The target is a BglG family transcription antiterminator from Clostridioides.

Target sequence: MHKRLLTLFKLLNESDDKITCKALSNHLKVSERTIRNDITSINGTLEKNGAIIKIKKGEGYYIDILNLALYQQYLALISDDIMDSSEIPDSPIERNQYILKYILYNNTYIKLEDLANSLYVSKFTILNDIKRIKPILLKYNLILVSKPYYGVKIEGKEIDIPFSYTPLTLHQILSCESHGSPTHE

Starting nanobody, numbered sequentially along its chain: QVQLQESGGGLVQPGGSLRLSCAASGFTLSDYSPYWVRQAPGEGREWVSVIGRRYGTTYYADSVKGRFTIARDNVKNTLYLLMDSLKSDDTAVYYCAALEFDKRYFTDEDHWGQGTQVTVSS

This is the structural model for those sequences.
Amino acid sequence: MHKRLLTLFKLLNESDDKITCKALSNHLKVSERTIRNDITSINGTLEKNGAIIKIKKGEGYYIDILNLALYQQYLALISDDIMDSSEIPDSPIERNQYILKYILYNNTYIKLEDLANSLYVSKFTILNDIKRIKPILLKYNLILVSKPYYGVKIEGKEIDIPFSYTPLTLHQILSCESHGSPTHE
Amino acid sequence: QVQLQESGGGLVQPGGSLRLSCAASGFTLSDYSPYWVRQAPGEGREWVSVIGRRYGTTYYADSVKGRFTIARDNVKNTLYLLMDSLKSDDTAVYYCAALEFDKRYFTDEDHWGQGTQVTVSS
């Protein structure tokens, strides 16, 4: 329920440009004073993690990075919360995105029954999802290895992506494959 | 009773390799964001490597990029640091740490191990 602070941070962290207090207030449906208080709260944590949210008069709020290495470490430490925009997938496409993201970021075997329980679907449904995900991984030189009683795991060439790329590269993989249905409009 | 226990440190020659382990007990490591920090003699603590708590995004300090690899085994509840091409500058106490992040309030808290000594000398 209380996701306003994280949403505010994500808006600023994902933006290449400054965002006015009024724009943030309208998007989050709170007063401009609430936005200012939220910024103060977020800065209480960001300052020890290499960044601070500043305002440029006439332009709006932005994240000022004071220590790039420390800030990038912090983004990695909270990466689950930054990337997780919903709790339970509503559709097969969203479920496939969730599963793909989950297995791409893990370095151990994942039991299919645990996925099924977490997503409120049958194990058979997860097996069908895995069949759809395998060709996607293969396009990126990754394979999904199955081991009885342990589940599935990604293997392949090292996912040794430059530090600043890693969340963006995985986002591009997820975005590209989730738009595989062009049906449109 | 959250505990982190490092192991695998020791004396190694320059160019050598070591594998550090960090066993977590009293909590599930995948619920936290684990990372490695080191402290050389007479210096402050320096972060080494981070792996994201659930999706496994990896980050490395510039001083260790290309030589160190962070890995996590959620089944064994264990964090690893694989160190290759070790230099004398890598001599330090290495600490395993885990970050608890509360997204509701945008707050965090760290949990730390006791450390393991790595000495790189000829």

All structures and binding outcomes here are computed predictions, with no experimental measurement behind them.

## Round 1: K103P

In the binder's CDR3, K103 rests against target L6 and lies near the positively charged target K3. Would swapping the starting design for the K103P variant improve predicted binding?

Result: Yes, a large predicted improvement, and this variant becomes the current lead. P103 packs against target K3. Relief of charge repulsion probably helps, and proline may also stiffen the loop.

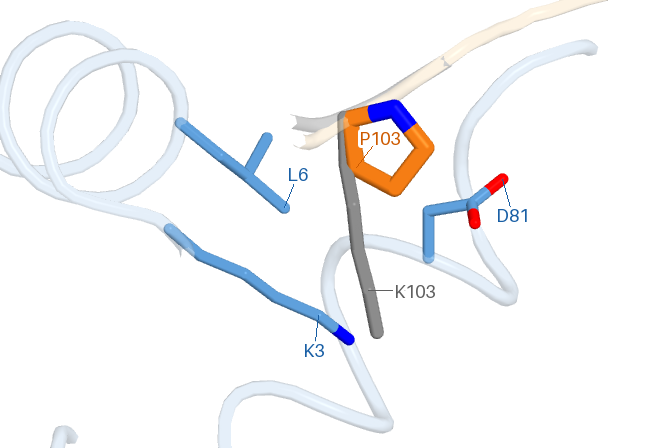
K103P, with the old side chain in gray, the new one in orange, and target K3, L6 and D81 in blue. Only one of the repeated predictions is pictured each time, with dashes for its possible hydrogen bonds; the text goes by what most predictions agree on, which may be fewer bonds.

## Round 2: F106Y

Binder F106, in CDR3, nestles among target L5, L6, F9, I42, T45 and Y74, with a backbone hydrogen bond to T45. What is the predicted binding outcome of F106Y?

Result: A large predicted reduction, so phenylalanine stays. Tyrosine keeps those contacts and adds a hydrogen bond to target Y74, while binder D108 loses its own bond to that residue. Burying a hydroxyl in this mostly nonpolar pocket may cost more than the new bond returns.

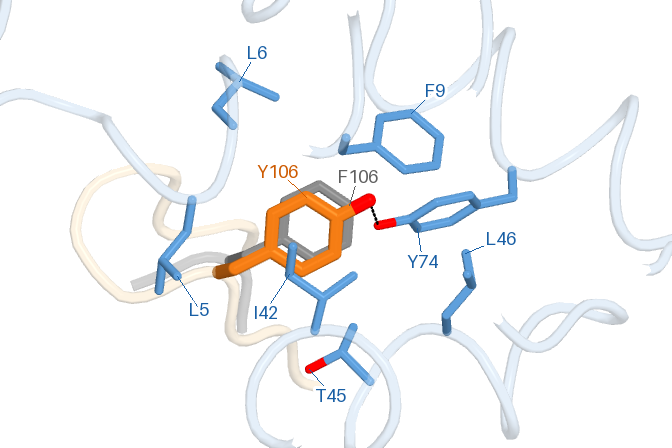
F106Y among target L5, L6, F9, I42, T45 and Y74, with the old binder overlaid on the new pose.

## Round 3: E100R

Binder E100, in CDR3, has no consistent contact with the target. Is the E100R variant expected to bind more tightly than the current lead?

Result: Yes, it is predicted to bind more tightly, and E100R is carried forward. Arginine has no consistent target contact either. Elsewhere, binder A71 now touches target F163, and binder D108 loses a hydrogen bond to target N49. These contacts do not clearly explain the gain.

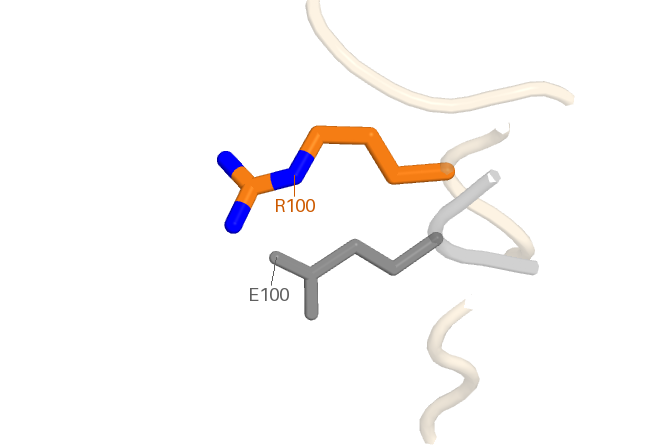
E100R, with the old binder overlaid on the new pose and no target residue near enough to draw.

## Round 4: F106V

Binder F106 occupies the pocket lined by target L5, L6, F9, I42, T45 and Y74. Could you tell me whether F106V improves predicted affinity?

Result: No, predicted affinity drops, and the current lead stands. Valine keeps target L5, L6, I42 and the backbone bond to T45, but no longer packs against F9, T45 or Y74. The pose shifts, with binder L99 and F101 now touching target Y74. Valine is probably too small to fill the pocket.

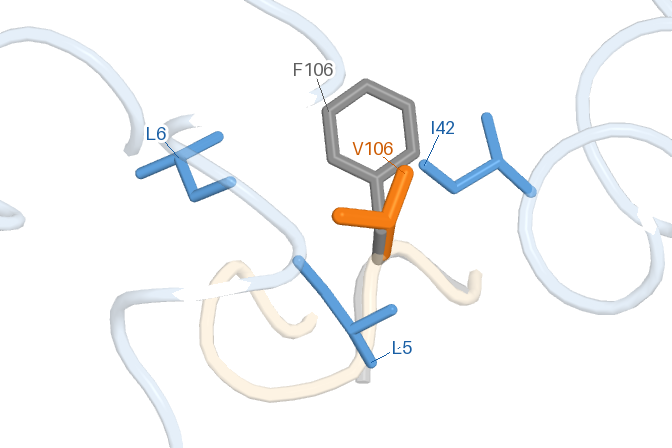
F106V beside target L5, L6 and I42, with the old binder overlaid on the new pose.

## Round 5: Y35I

Binder Y35, in CDR1, lies against Q73 and L77 on a target helix. Would replacing the current lead with the Y35I variant improve predicted binding?

Result: No, a large predicted setback, so tyrosine stays. The variant cannot be placed reliably on the target, leaving its contacts unknown. A shorter, branched side chain may be unable to cover the helix as the ring does.

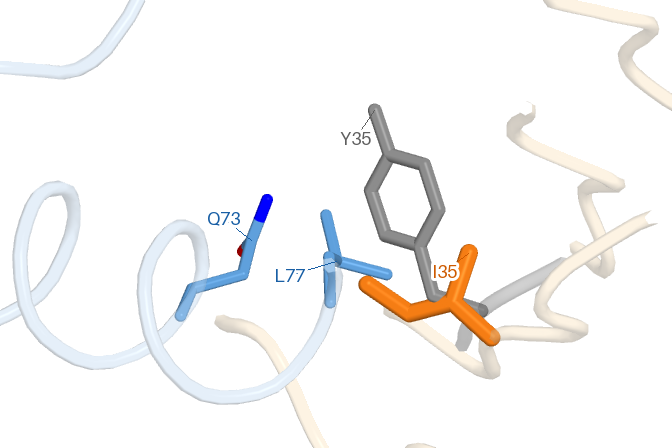
Y35I with target Q73 and L77.

## Round 6: Y59M

Binder Y59, in CDR2, touches target A76 and S79 and hydrogen-bonds to S79. What does Y59M do to predicted binding?

Result: A predicted reduction, and the mutation is dropped. Methionine touches only target A76. The pose shifts, and the binder also loses packing against target K101 and F163. Tyrosine probably suits this spot because it offers both a packing surface and a hydroxyl for the target's serine.

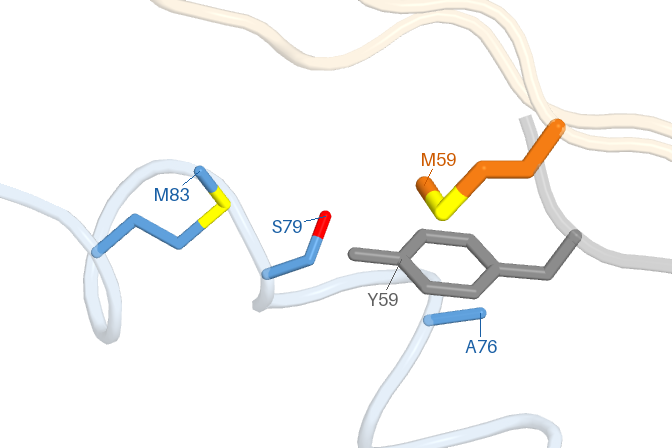
Y59M with target A76, S79 and M83.

## Round 7: D108Y

Binder D108, in CDR3, forms a salt bridge with target K48. Is the D108Y variant predicted to bind more tightly than the current lead?

Result: No, it is predicted to bind about as tightly, and aspartate stays. Tyrosine gives up the salt bridge but packs against target T45 and Y74 and hydrogen-bonds to target N49. Binder F106 also reaches target L46. The new interactions seem roughly to repay the lost charge pair.

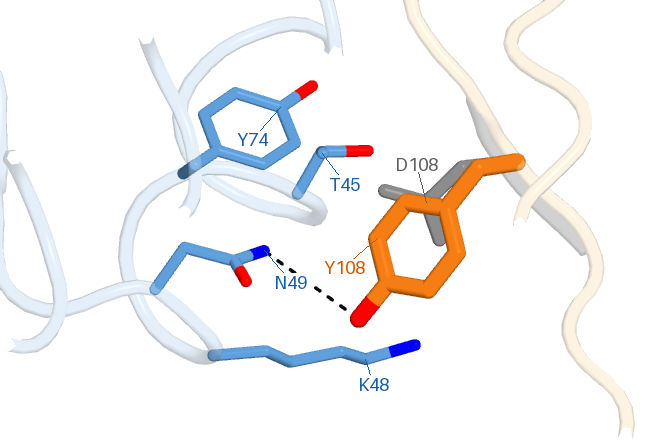
D108Y with target T45, K48, N49 and Y74.

## Round 8: F106Y

With E100R now in the current lead, binder F106 still contacts target L5, L6, F9, I42, T45 and Y74. Does F106Y improve predicted affinity in this setting?

Result: No, predicted affinity drops sharply, and phenylalanine is retained. Tyrosine again keeps the pocket contacts and bonds to target Y74. This time the pose shifts, and binder Y55 loses its hydrogen bond to target D84 and its packing against target K101. The repeated loss suggests that the pocket accommodates the extra hydroxyl poorly.

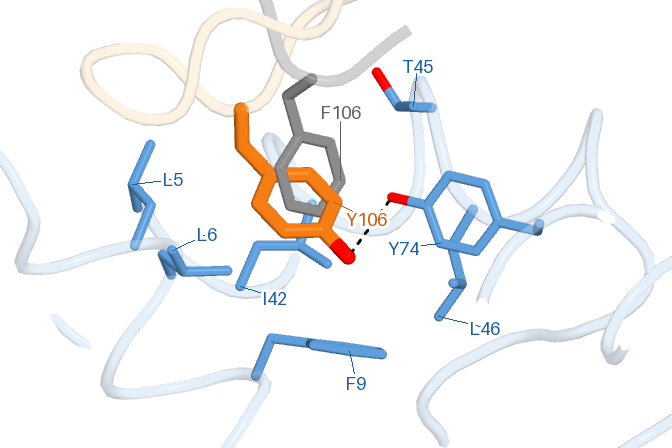
F106Y among target L5, L6, F9, I42, T45, L46 and Y74.

## Round 9: G56Q

Binder G56, in CDR2, only grazes target D80, Y105 and P167. Would trading the current lead for the G56Q variant improve predicted binding?

Result: No, it is predicted to be a lateral change, so glycine stays. Glutamine merely brushes target D80, while binder A71 and Y80 lose contact with target F163. The added side chain appears to find no useful partner at this edge of the interface.

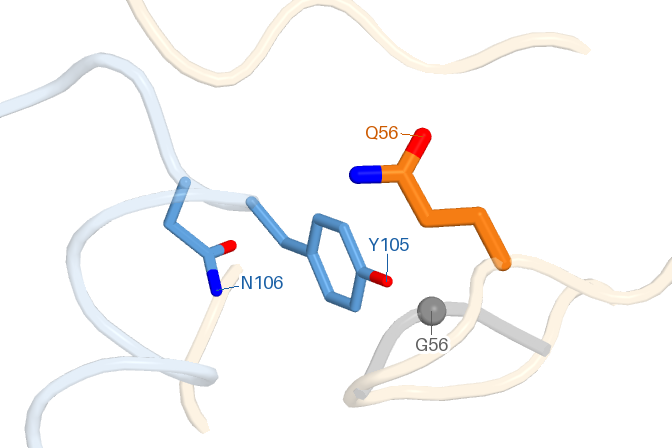
G56Q with target Y105 and N106.

## Round 10: F106L

The ring of binder F106 sits among target L5, L6, F9, I42, T45 and Y74. What is the expected binding outcome of F106L?

Result: A large predicted reduction, leaving the current lead in place. Leucine retains target L5, L6, F9, I42 and the backbone bond to T45, but loses packing against T45 and Y74 as the pose shifts. Hydrophobicity alone seems insufficient here, and the pocket probably favors the reach and flat shape of a phenyl ring.

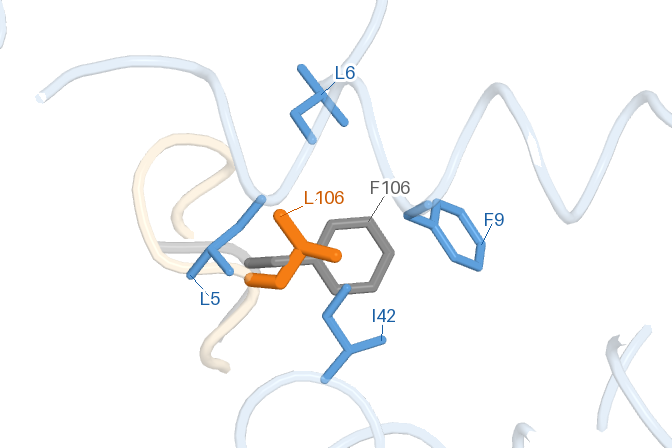
F106L beside target L5, L6, F9 and I42, with the old binder overlaid on the new pose.

## Round 11: Y55R

Binder Y55, in CDR2, leans on target D80, D84 and K101, with a hydrogen bond to D84 and a backbone bond to D80. Is the Y55R variant expected to bind more tightly than the current lead?

Result: No, it is predicted to bind less tightly, so tyrosine stays. Arginine keeps the contacts with target D80 and forms a salt bridge with D84, but loses K101. The pose shifts, and binder R53 loses its backbone bond to target D80. A neutral ring may suit this patch of mixed charges better than a positive side chain does.

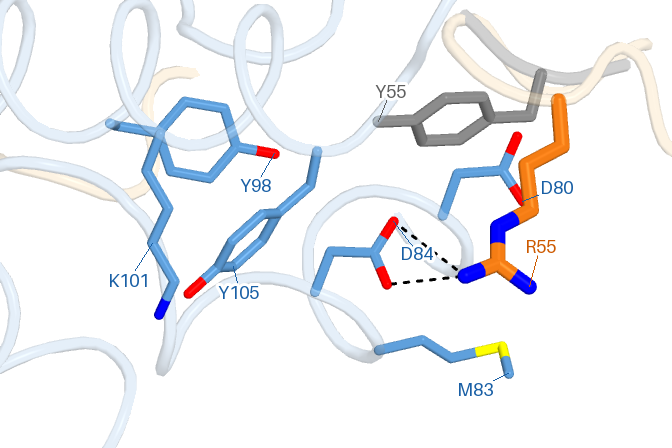
Y55R with target D80, M83, D84, Y98, K101 and Y105.

## Round 12: D108F

Binder D108 pairs its negative charge with target K48. Could you say whether D108F improves predicted affinity?

Result: No, predicted affinity falls steeply, and the mutation is set aside. Phenylalanine packs against target T45, N49, Y74 and I78, but the salt bridge is gone. The pose shifts, costing binder S33 its packing against target L77 and binder Y35 its contact with target Q73. Since tyrosine is tolerated here, this position probably needs a polar group that can engage target K48 or N49.

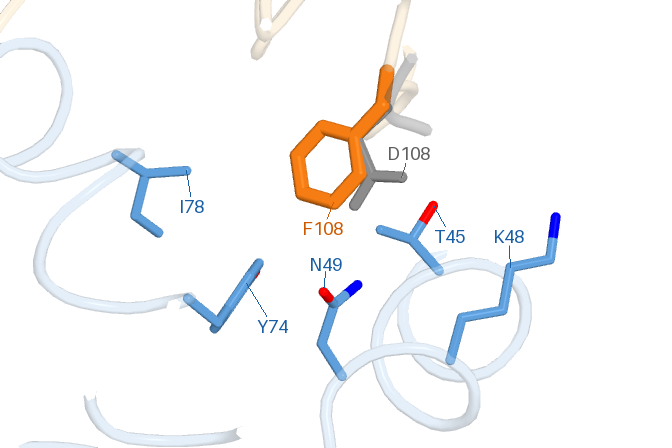
D108F with target T45, K48, N49, Y74 and I78.

## Round 13: G52S

Binder G52, in CDR2, makes only glancing contact with target S79 and D80. Would swapping the current lead for the G52S variant improve predicted binding?

Result: Yes, a predicted improvement, and G52S joins the current lead. Serine hydrogen-bonds to target D80. The pose shifts, binder R53 loses its salt bridge with target D81, and binder A71 and Y80 leave target F163. A small donor well placed beside the aspartate apparently outweighs those losses.

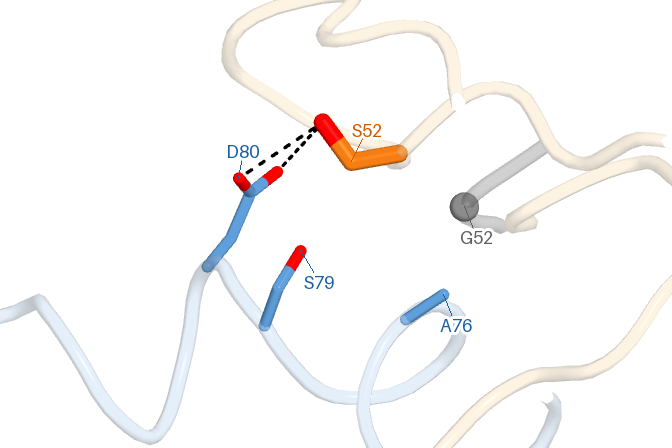
G52S with target A76, S79 and D80.

## Round 14: S33M

Binder S33, in CDR1, touches target L77 and hydrogen-bonds to its backbone. What is the predicted effect of S33M on binding?

Result: A large predicted reduction, so serine stays. Methionine still touches target L77 but loses the hydrogen bond. Elsewhere, binder R54 gains a salt bridge with target D81, and binder D108 a hydrogen bond to target N49. The missing hydroxyl, perhaps together with the added bulk, is the likely cause of the drop.

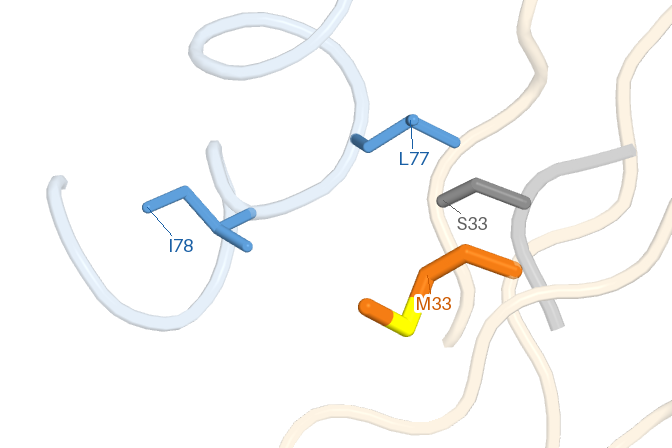
S33M with target L77 and I78.

## Round 15: F101W

Binder F101, in CDR3, fits against target L6, Y74, I78 and D81. Is the F101W variant predicted to bind more tightly than the current lead?

Result: No, it is predicted to bind far less tightly, and phenylalanine is kept. Tryptophan retains target Y74, I78 and D81 and adds a hydrogen bond to Y74, but loses L6. Binder P103 also loses target L6, and binder D108 trades its hydrogen bond to target Y74 for one to N49. The larger ring probably disturbs a closely fitted cluster.

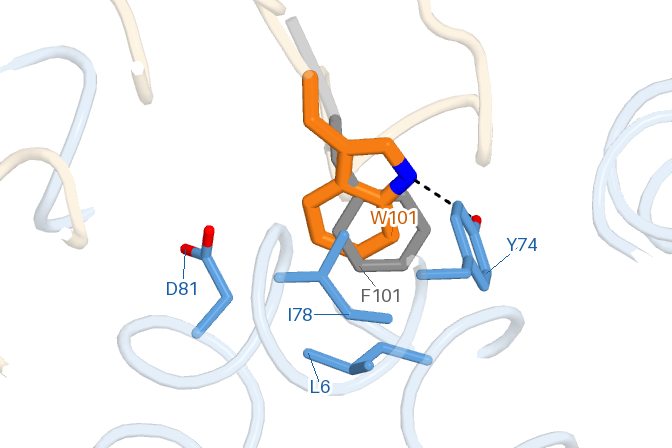
F101W with target L6, Y74, I78 and D81.

## Round 16: Y35P

The ring of binder Y35 covers target Q73 and L77. Does Y35P improve the binder's predicted affinity?

Result: No, predicted affinity drops greatly, and the current lead is unchanged. Proline touches target L77 but not Q73, and binder D108 loses its hydrogen bond to target Y74. As with isoleucine, losing the ring's reach is a plausible cause, and proline may also strain the backbone.

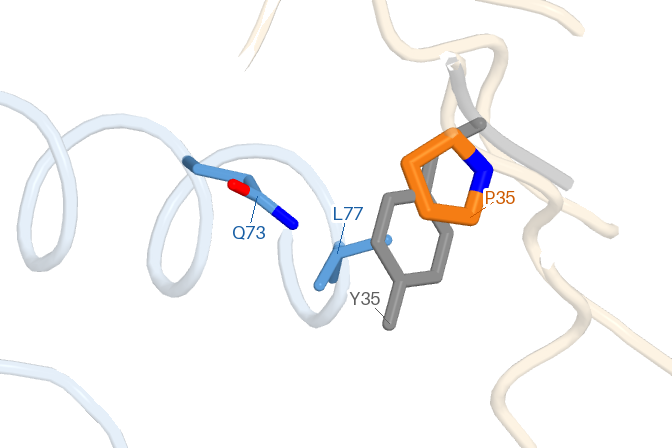
Y35P beside target Q73 and L77, with the old binder overlaid on the new pose.

## Which design is best overall?

The best design carries K103P, E100R and G52S, and is predicted to bind far better than the starting nanobody.

Final sequence: QVQLQESGGGLVQPGGSLRLSCAASGFTLSDYSPYWVRQAPGEGREWVSVISRRYGTTYYADSVKGRFTIARDNVKNTLYLLMDSLKSDDTAVYYCAALRFDPRYFTDEDHWGQGTQVTVSS

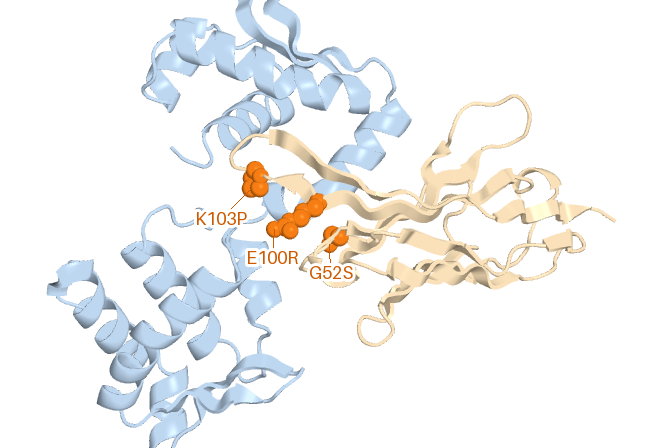
The final complex, with the target in pale blue, the binder in pale orange, and the mutated side chains S52, R100 and P103 as orange spheres.

## What does this target want from a binder?

The predictions favor closely fitted nonpolar rings in CDR3. Binder F106 fills the pocket formed by target L5, L6, F9, I42, T45 and Y74, while binder F101 spans target L6, Y74, I78 and D81. Proline is preferred to lysine at binder position 103, near target K3. Binder position 108 accepts aspartate or tyrosine, each of which finds a polar partner. Arginine is favored over glutamate at binder position 100, for reasons the contacts leave open.

Along the target surface from Q73 to D84, the predictions favor small hydroxyl-bearing side chains and tyrosines. Binder S33 bonds to the backbone of target L77, and binder S52 to target D80. Binder Y35 covers target Q73 and L77, while binder Y55 and Y59 combine packing with hydrogen bonds to target D84 and S79, respectively.

On the binder, the predictions argue against shrinking F106 or giving it a hydroxyl, enlarging F101, replacing the tyrosines at 35, 55 and 59, and putting purely nonpolar side chains at 33 or 108. An added hydrogen bond or salt bridge does not by itself ensure better predicted binding, since the side chain that brings it apparently also has to fit.